Side-chain replacements in a minibinder against a CBS domain-containing protein

A phenylalanine on one of the target's helices lay at the heart of the site, flanked by leucines and alanines and ringed by polar residues. The target was a CBS domain-containing protein from Pseudomonadota, and the 93-residue binder met it mainly with two helices. All structures and binding outcomes were computed predictions, not assay measurements.

Target sequence: MLVRDAMTAHAEWISPDISLTEVARKMRDADIGCLPVGENDRVIGMITDRDLACRGCAEGADPNTTKARKVMTEGITWCFDDDDLRDATQRMADKQIHHMPVMNREKRMTGILSLSDLALRAPKELFAEVSRLVARDASRHASTAMAH

Starting binder: SKLSISQIKFLLPVMIEALKKVIKMYKKRDPKQYEDAKELLELVKEAVENITEDDDEIKELKKIVYEAIDYIDKKEYDKGEEYLDKNGPAYNN

A model of the two together, with the target as the first chain:
Amino acid sequence: MLVRDAMTAHAEWISPDISLTEVARKMRDADIGCLPVGENDRVIGMITDRDLACRGCAEGADPNTTKARKVMTEGITWCFDDDDLRDATQRMADKQIHHMPVMNREKRMTGILSLSDLALRAPKELFAEVSRLVARDASRHASTAMAH
Amino acid sequence: SKLSISQIKFLLPVMIEALKKVIKMYKKRDPKQYEDAKELLELVKEAVENITEDDDEIKELKKIVYEAIDYIDKKEYDKGEEYLDKNGPAYNN
Repeated sequence: MLVRDAMTAHAEWISPDISLTEVARKMRDADIGCLPVGENDRVIGMITDRDLACRGCAEGADPNTTKARKVMTEGITWCFDDDDLRDATQRMADKQIHHMPVMNREKRMTGILSLSDLALRAPKELFAEVSRLVARDASRHASTAMAH
Repeated sequence: SKLSISQIKFLLPVMIEALKKVIKMYKKRDPKQYEDAKELLELVKEAVENITEDDDEIKELKKIVYEAIDYIDKKEYDKGEEYLDKNGPAYNN
């Protein structure tokens, strides 16, 4: 399964110079919890609804004057849309991120991969492996009883 | 081999998202979505039972998963949805 088979297609980024209010409206209107932030034809960061709450509201920021750049997460963890989904998922787990921008080989954004996407579109890819690994371990425990 | 702690701490939030989807599917009362929701619920039930680590964070996440499953099994979908919105990892990065 490839990343593009599970991702939500999204080809657009926001300016780092728009207000937090405008970011929140875009999230609401697109029914999404994160947006890539782009400048000079490059993705420079991500902003999430958690960033708005924790770095905006919790810090007392005025949402009408505070810019997305101030609260966004810089330094992008991303993947290609033709990457293997298991490898992309492992990267998300290693970084403990819940949203990851997806790009084509020309480094243009083609979508976002999220926990919600994985839960809906790849549950067997993720959850069935847990059961196989534990069943194998339980069998090993039964055969090694009273070993010491 | 065993799942790593970081893999478990990623998978449990995915299970929580899956349970939110199950609740929404059941509330729509669409027969096609009912079978899909049932299959997804059973995948989550099997997977969570197989996670035996008792790190404090993992215990809290498993508790959320089990409580949501209980609401779903009792057909208390509105209560289950409210529980997950309040107690799930809703403010994720």

Each design was made from, and compared with, the best one so far, termed the reference. Replacements always refer to the binder.

With F10→I + Y91→L, the predicted grip was looser than at the start. On helix 1, F10 had covered target T89, M92, A93, L115 and L118, whereas isoleucine reached only A93 and L115. Loop residue L91 gained a backbone hydrogen bond to target H98, which probably could not offset the underfilled hydrophobic patch.

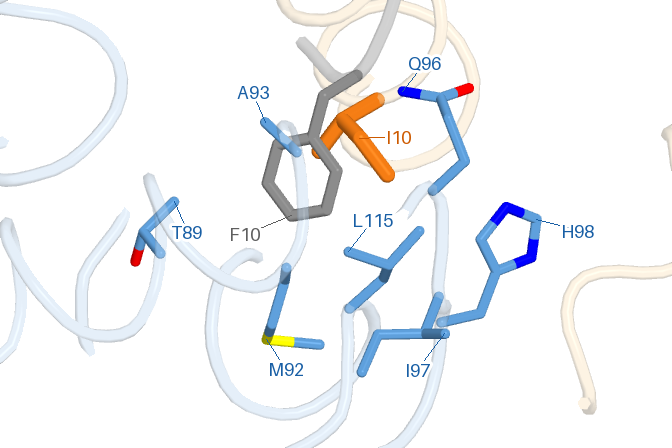
F10→I near target T89, M92, A93 and L115, with the old side chain gray, the new one orange and target residues blue. The close-ups each come from a single predicted structure, whose polar contacts are dashed; only those that persist from model to model count as bonds in the text.

After N50→H + D54→K, the binder was predicted to hold on more tightly, and it became the reference. On helix 2, histidine kept the asparagine's contact with target V134 but lacked its hydrogen bond to S131. Loop position 54 made no lasting contact either way. Elsewhere, binder K21 settled against target S116 and L120, but the replaced residues offered no clear explanation.

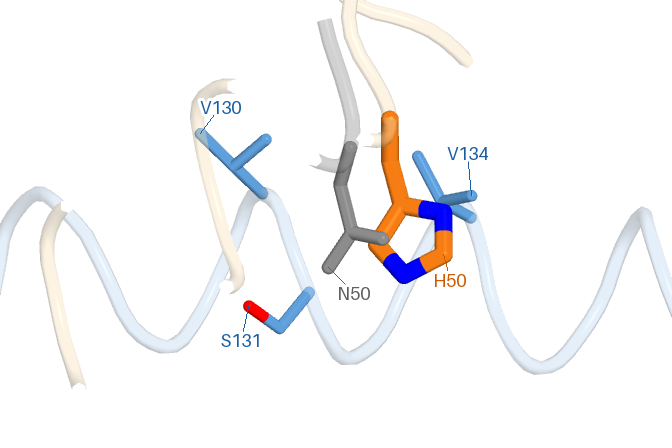
N50→H beside target V130, S131 and V134.

E17→K + E46→L + N92→L greatly weakened predicted binding, leaving no reliable bound structure. E17 had rested on target L115 and S116 from helix 1, while E46 and N92 only grazed target S131 and R50, respectively. Charge reversal at the best-engaged position was a plausible cause, though not an isolated one.

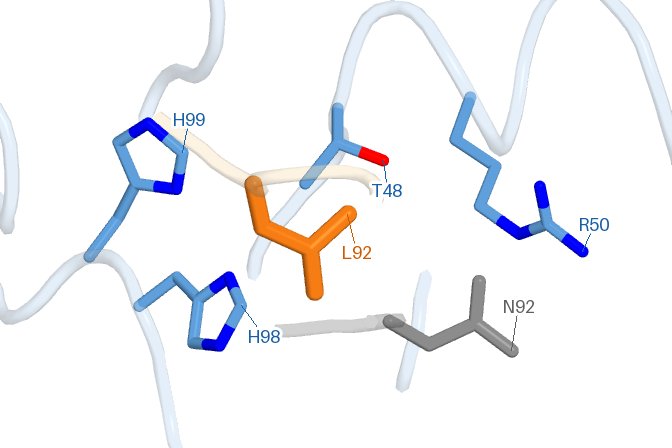
N92→L, overlaid on the earlier pose, near target T48, R50, H98 and H99.

Q7→I + V14→N + E46→Y was likely a major setback, with no dependable placement on the target. Q7 had hydrogen-bonded to target Q90, and E46 was peripheral. V14 had nestled among target L115, L118, A119, L126 and F127, the central phenylalanine. An amide buried there would shed water with few partners to replace it, making V14→N the leading suspect.

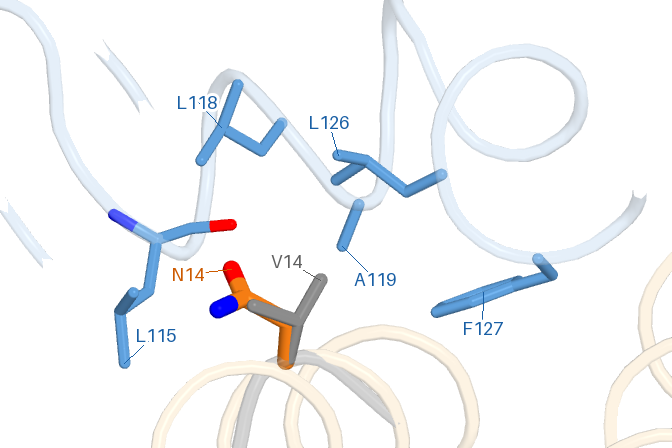
V14→N, overlaid on the earlier pose, among target L115, L118, A119, L126 and F127.

The modelled grip of K28→T + D36→R + Y91→Q was tighter, and all three replacements were kept. Position 28 stayed clear of the target, and R36 on helix 2 newly brushed target L120. Q91 only skimmed target R50, H98 and H99, where tyrosine had by then leaned on H98. These light contacts did not account for the gain.

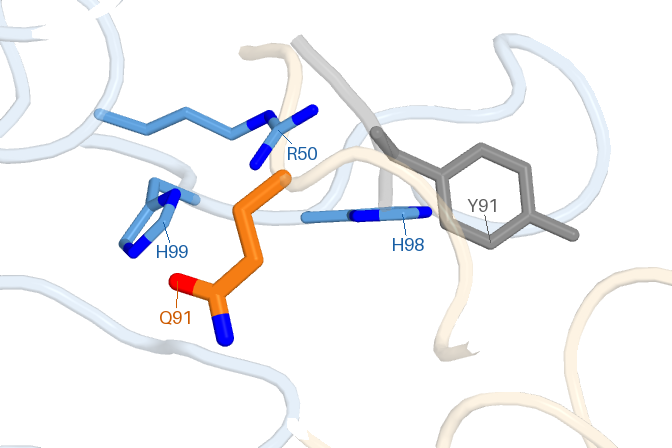
Y91→Q beside target R50, H98 and H99.

After Q7→I + L43→Y, the binder was expected to hold on more loosely than the reference. I7 gave up the hydrogen bond to target Q90 but still touched it and reached L133. On helix 2, L43 had lain against target P123 and K124, while tyrosine met K124 and F127. Binder V14 also lost target L126, so the larger ring may have disturbed the neighboring fit.

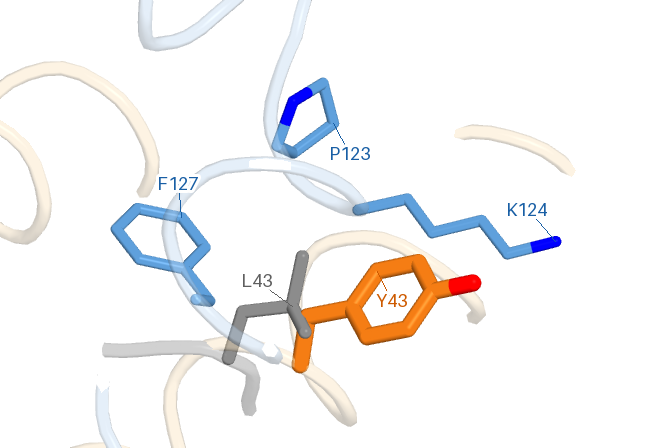
L43→Y beside target P123, K124 and F127.

L3→E + A18→G + L43→P sharply weakened predicted binding, and the binder shifted. E3 left the leucine's partners, target V130 and L133, for glancing contact with R136 and R140. G18 scarcely reached target F127, on which alanine had rested, and P43 lost P123 and K124. Besides removing nonpolar contacts, these replacements put glycine and proline into helices, which both tend to destabilize.

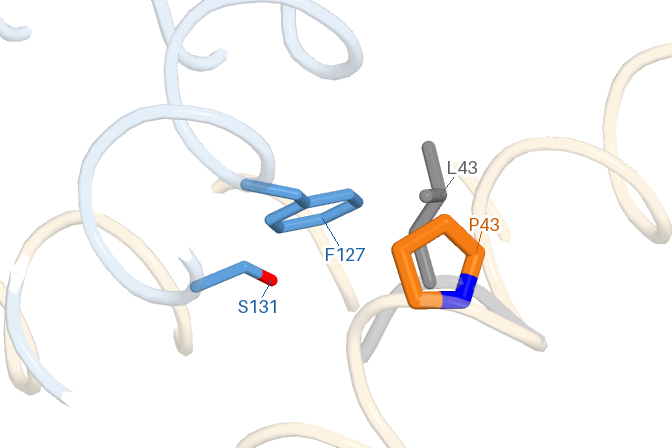
L43→P near target F127 and S131, with the old binder overlaid on the new pose.

S6→R + V14→E + E46→D was likely a severe setback, and no credible complex emerged. S6 had made a backbone hydrogen bond to target Q96, and E46 had hardly touched S131. Glutamate at 14 would bury a charge in the valine's hydrophobic pocket, echoing the earlier asparagine, although both designs also altered position 46.

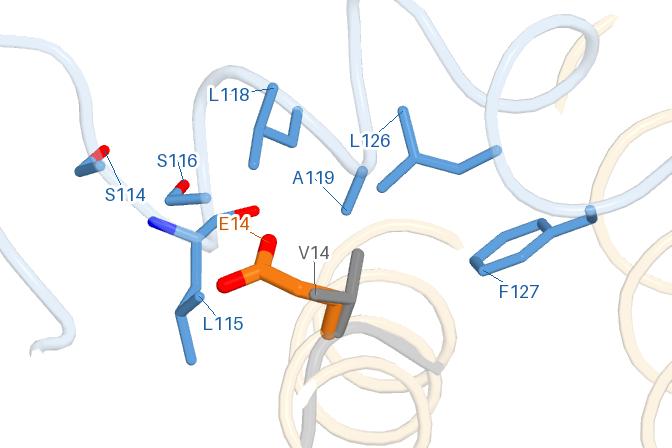
V14→E, overlaid on the earlier pose, near target L115, L118, A119, L126 and F127.

For F10→L + L40→V + A47→I, the computed grip was far looser, with no trustworthy pose. F10 had filled its broad patch, while L40 and A47 on helix 2 had touched target P123 and F127, respectively. All three positions stayed hydrophobic, so shape probably mattered, whether through the lost ring or the β-branched residues, which suit helices less well.

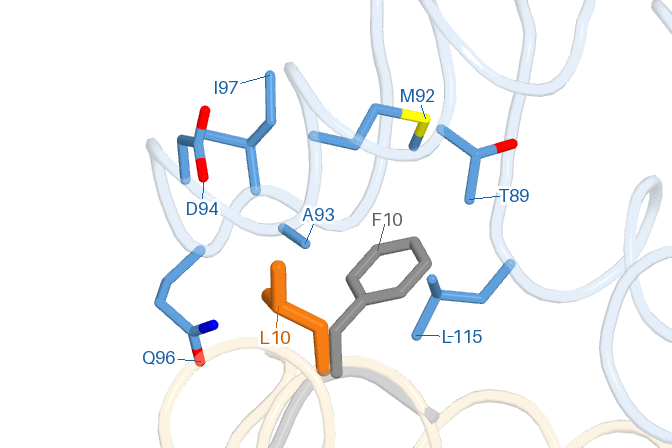
F10→L, overlaid on the earlier pose, near target T89, M92, A93 and L115.

After E17→D + A18→L, the binder was predicted to hold on much more loosely and could not be placed with confidence. Aspartate kept the charge but had less reach toward target L115 and S116. Leucine may have crowded target F127, which alanine already touched.

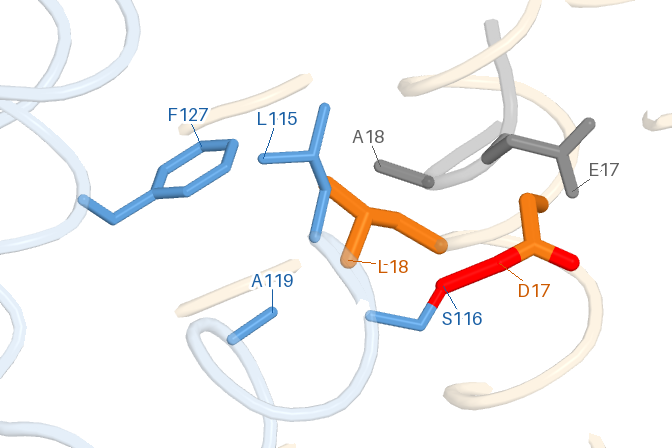
E17→D and A18→L beside target L115, S116, A119 and F127.

Q7→I + P13→L + A47→Y improved predicted binding and gave a new reference. I7 traded the hydrogen bond to target Q90 for packing against T89, Q90 and L133. L13 lay on target H98 and L115, which proline had only grazed, and probably steadied helix 1. Y47 retained target F127 and added A128. Each enlarged the contact surface, but none could be credited alone. Q7→I had also appeared in two designs predicted to bind less well, which shifted suspicion there toward its companions.

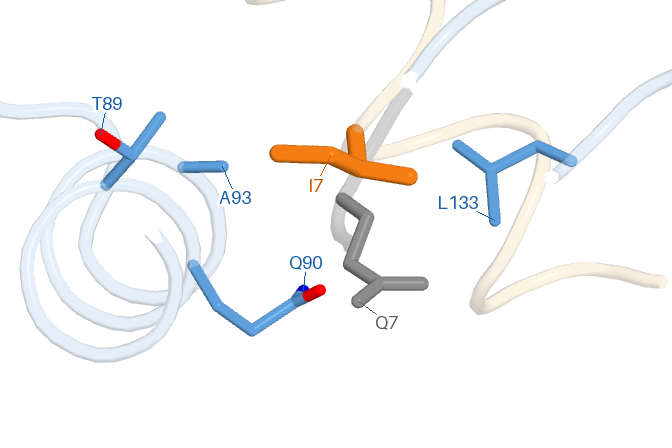
Q7→I beside target T89, Q90, A93 and L133.

S4→H + V14→I + H50→T was likely a large setback, with no convincing bound arrangement. In the current reference, S4 hydrogen-bonded to target R136 and H50 to target S131, while V14 sat against L118, A119 and F127. The design thus put two polar contacts at risk while enlarging a buried residue.

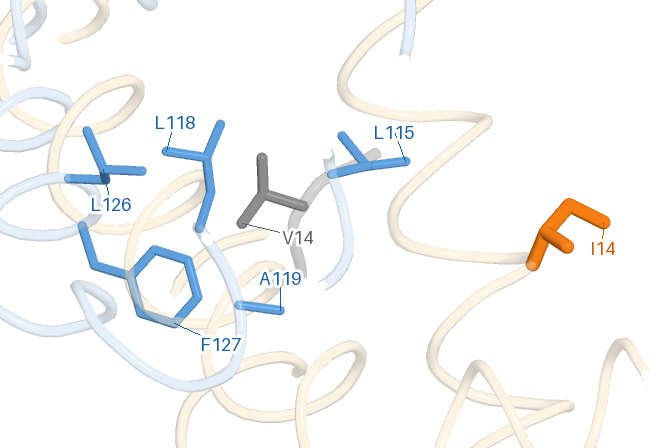
V14→I, overlaid on the earlier pose, among target L115, L118, A119, L126 and F127.

The predicted grip of V14→I + R36→F was about the same as before, and the reference stood. I14 kept the valine's partners and added target L115, and F36 rested on target L120, which arginine had merely brushed. Binder F10, however, lost target L118. Isoleucine thus seemed tolerable at 14, pointing to S4→H or H50→T in the preceding design.

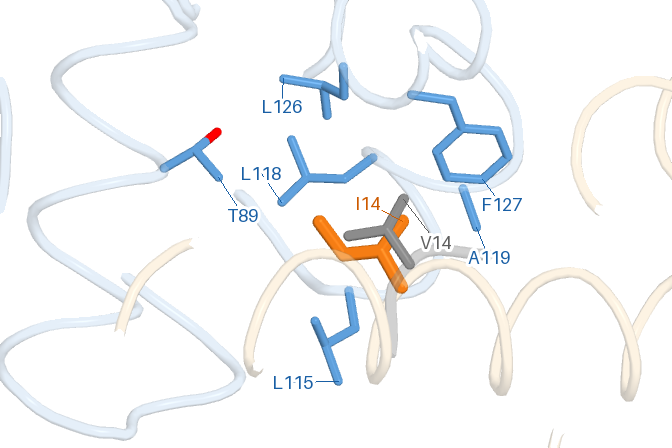
V14→I among target T89, L115, L118, A119, L126 and F127.

After E17→F + V44→L + A90→Q, the binder was expected to hold on far more loosely, and its position was uncertain. E17 had contacted target L115, S116 and A119, V44 had met F127 from helix 2, and loop residue A90 had grazed H98. All three replacements added bulk, possibly more than the interface could accommodate.

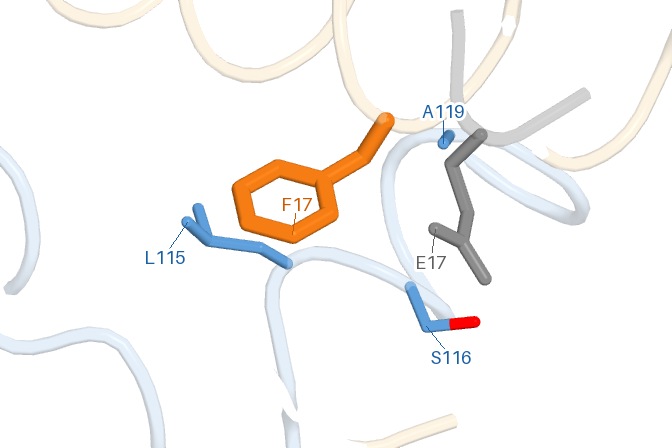
E17→F beside target L115, S116 and A119.

F10→S + L13→S + A90→N strongly weakened predicted binding and yielded no reliable complex. F10 and L13 had together covered target T89, M92, A93, H98, L115 and L118, while A90 contributed little. Two small polar serines presumably left that surface largely bare.

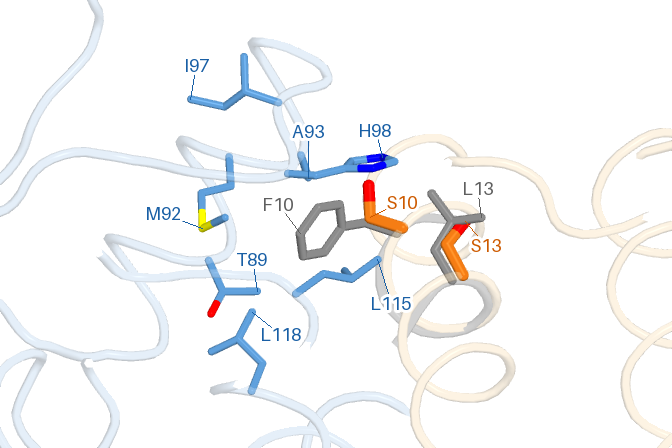
F10→S and L13→S, overlaid on the earlier pose, near target T89, M92, A93, H98, L115 and L118.

The best design overall carried Q7→I + P13→L + K28→T + D36→R + A47→Y + N50→H + D54→K + Y91→Q. It was predicted, with a confidently modelled interface, to bind far better than the starting binder.

Final binder: SKLSISIIKFLLLVMIEALKKVIKMYKTRDPKQYERAKELLELVKEYVEHITEKDDEIKELKKIVYEAIDYIDKKEYDKGEEYLDKNGPAQNN

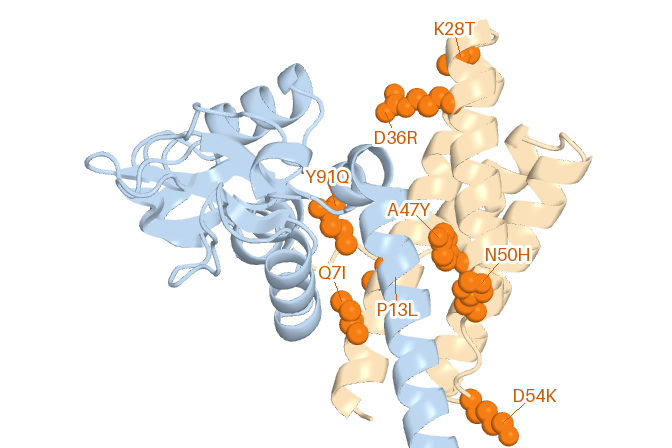
The final complex, with the target pale blue, the binder pale orange and side chains that differ from the start as orange spheres.

Although replacements were never tested singly, the predictions favored a closely fitted hydrophobic core. On the binder, this meant phenylalanine at 10 over target T89, M92, A93, L115 and L118, flanked by aliphatic I7 and L13, and valine or isoleucine at 14. Target F127 was best enclosed by binder V14, M15, L43, V44 and Y47, with a small alanine at 18. At the rim, the favored design kept E17 and hydrogen bonds from binder S4, K21 and H50 to target R136, S116 and S131, respectively. The predictions argued against smaller residues at 10, polar or charged ones at 14, any of the tested alternatives to E17, added bulk at 18, 43 or 44, and glycine or proline within the contact helices.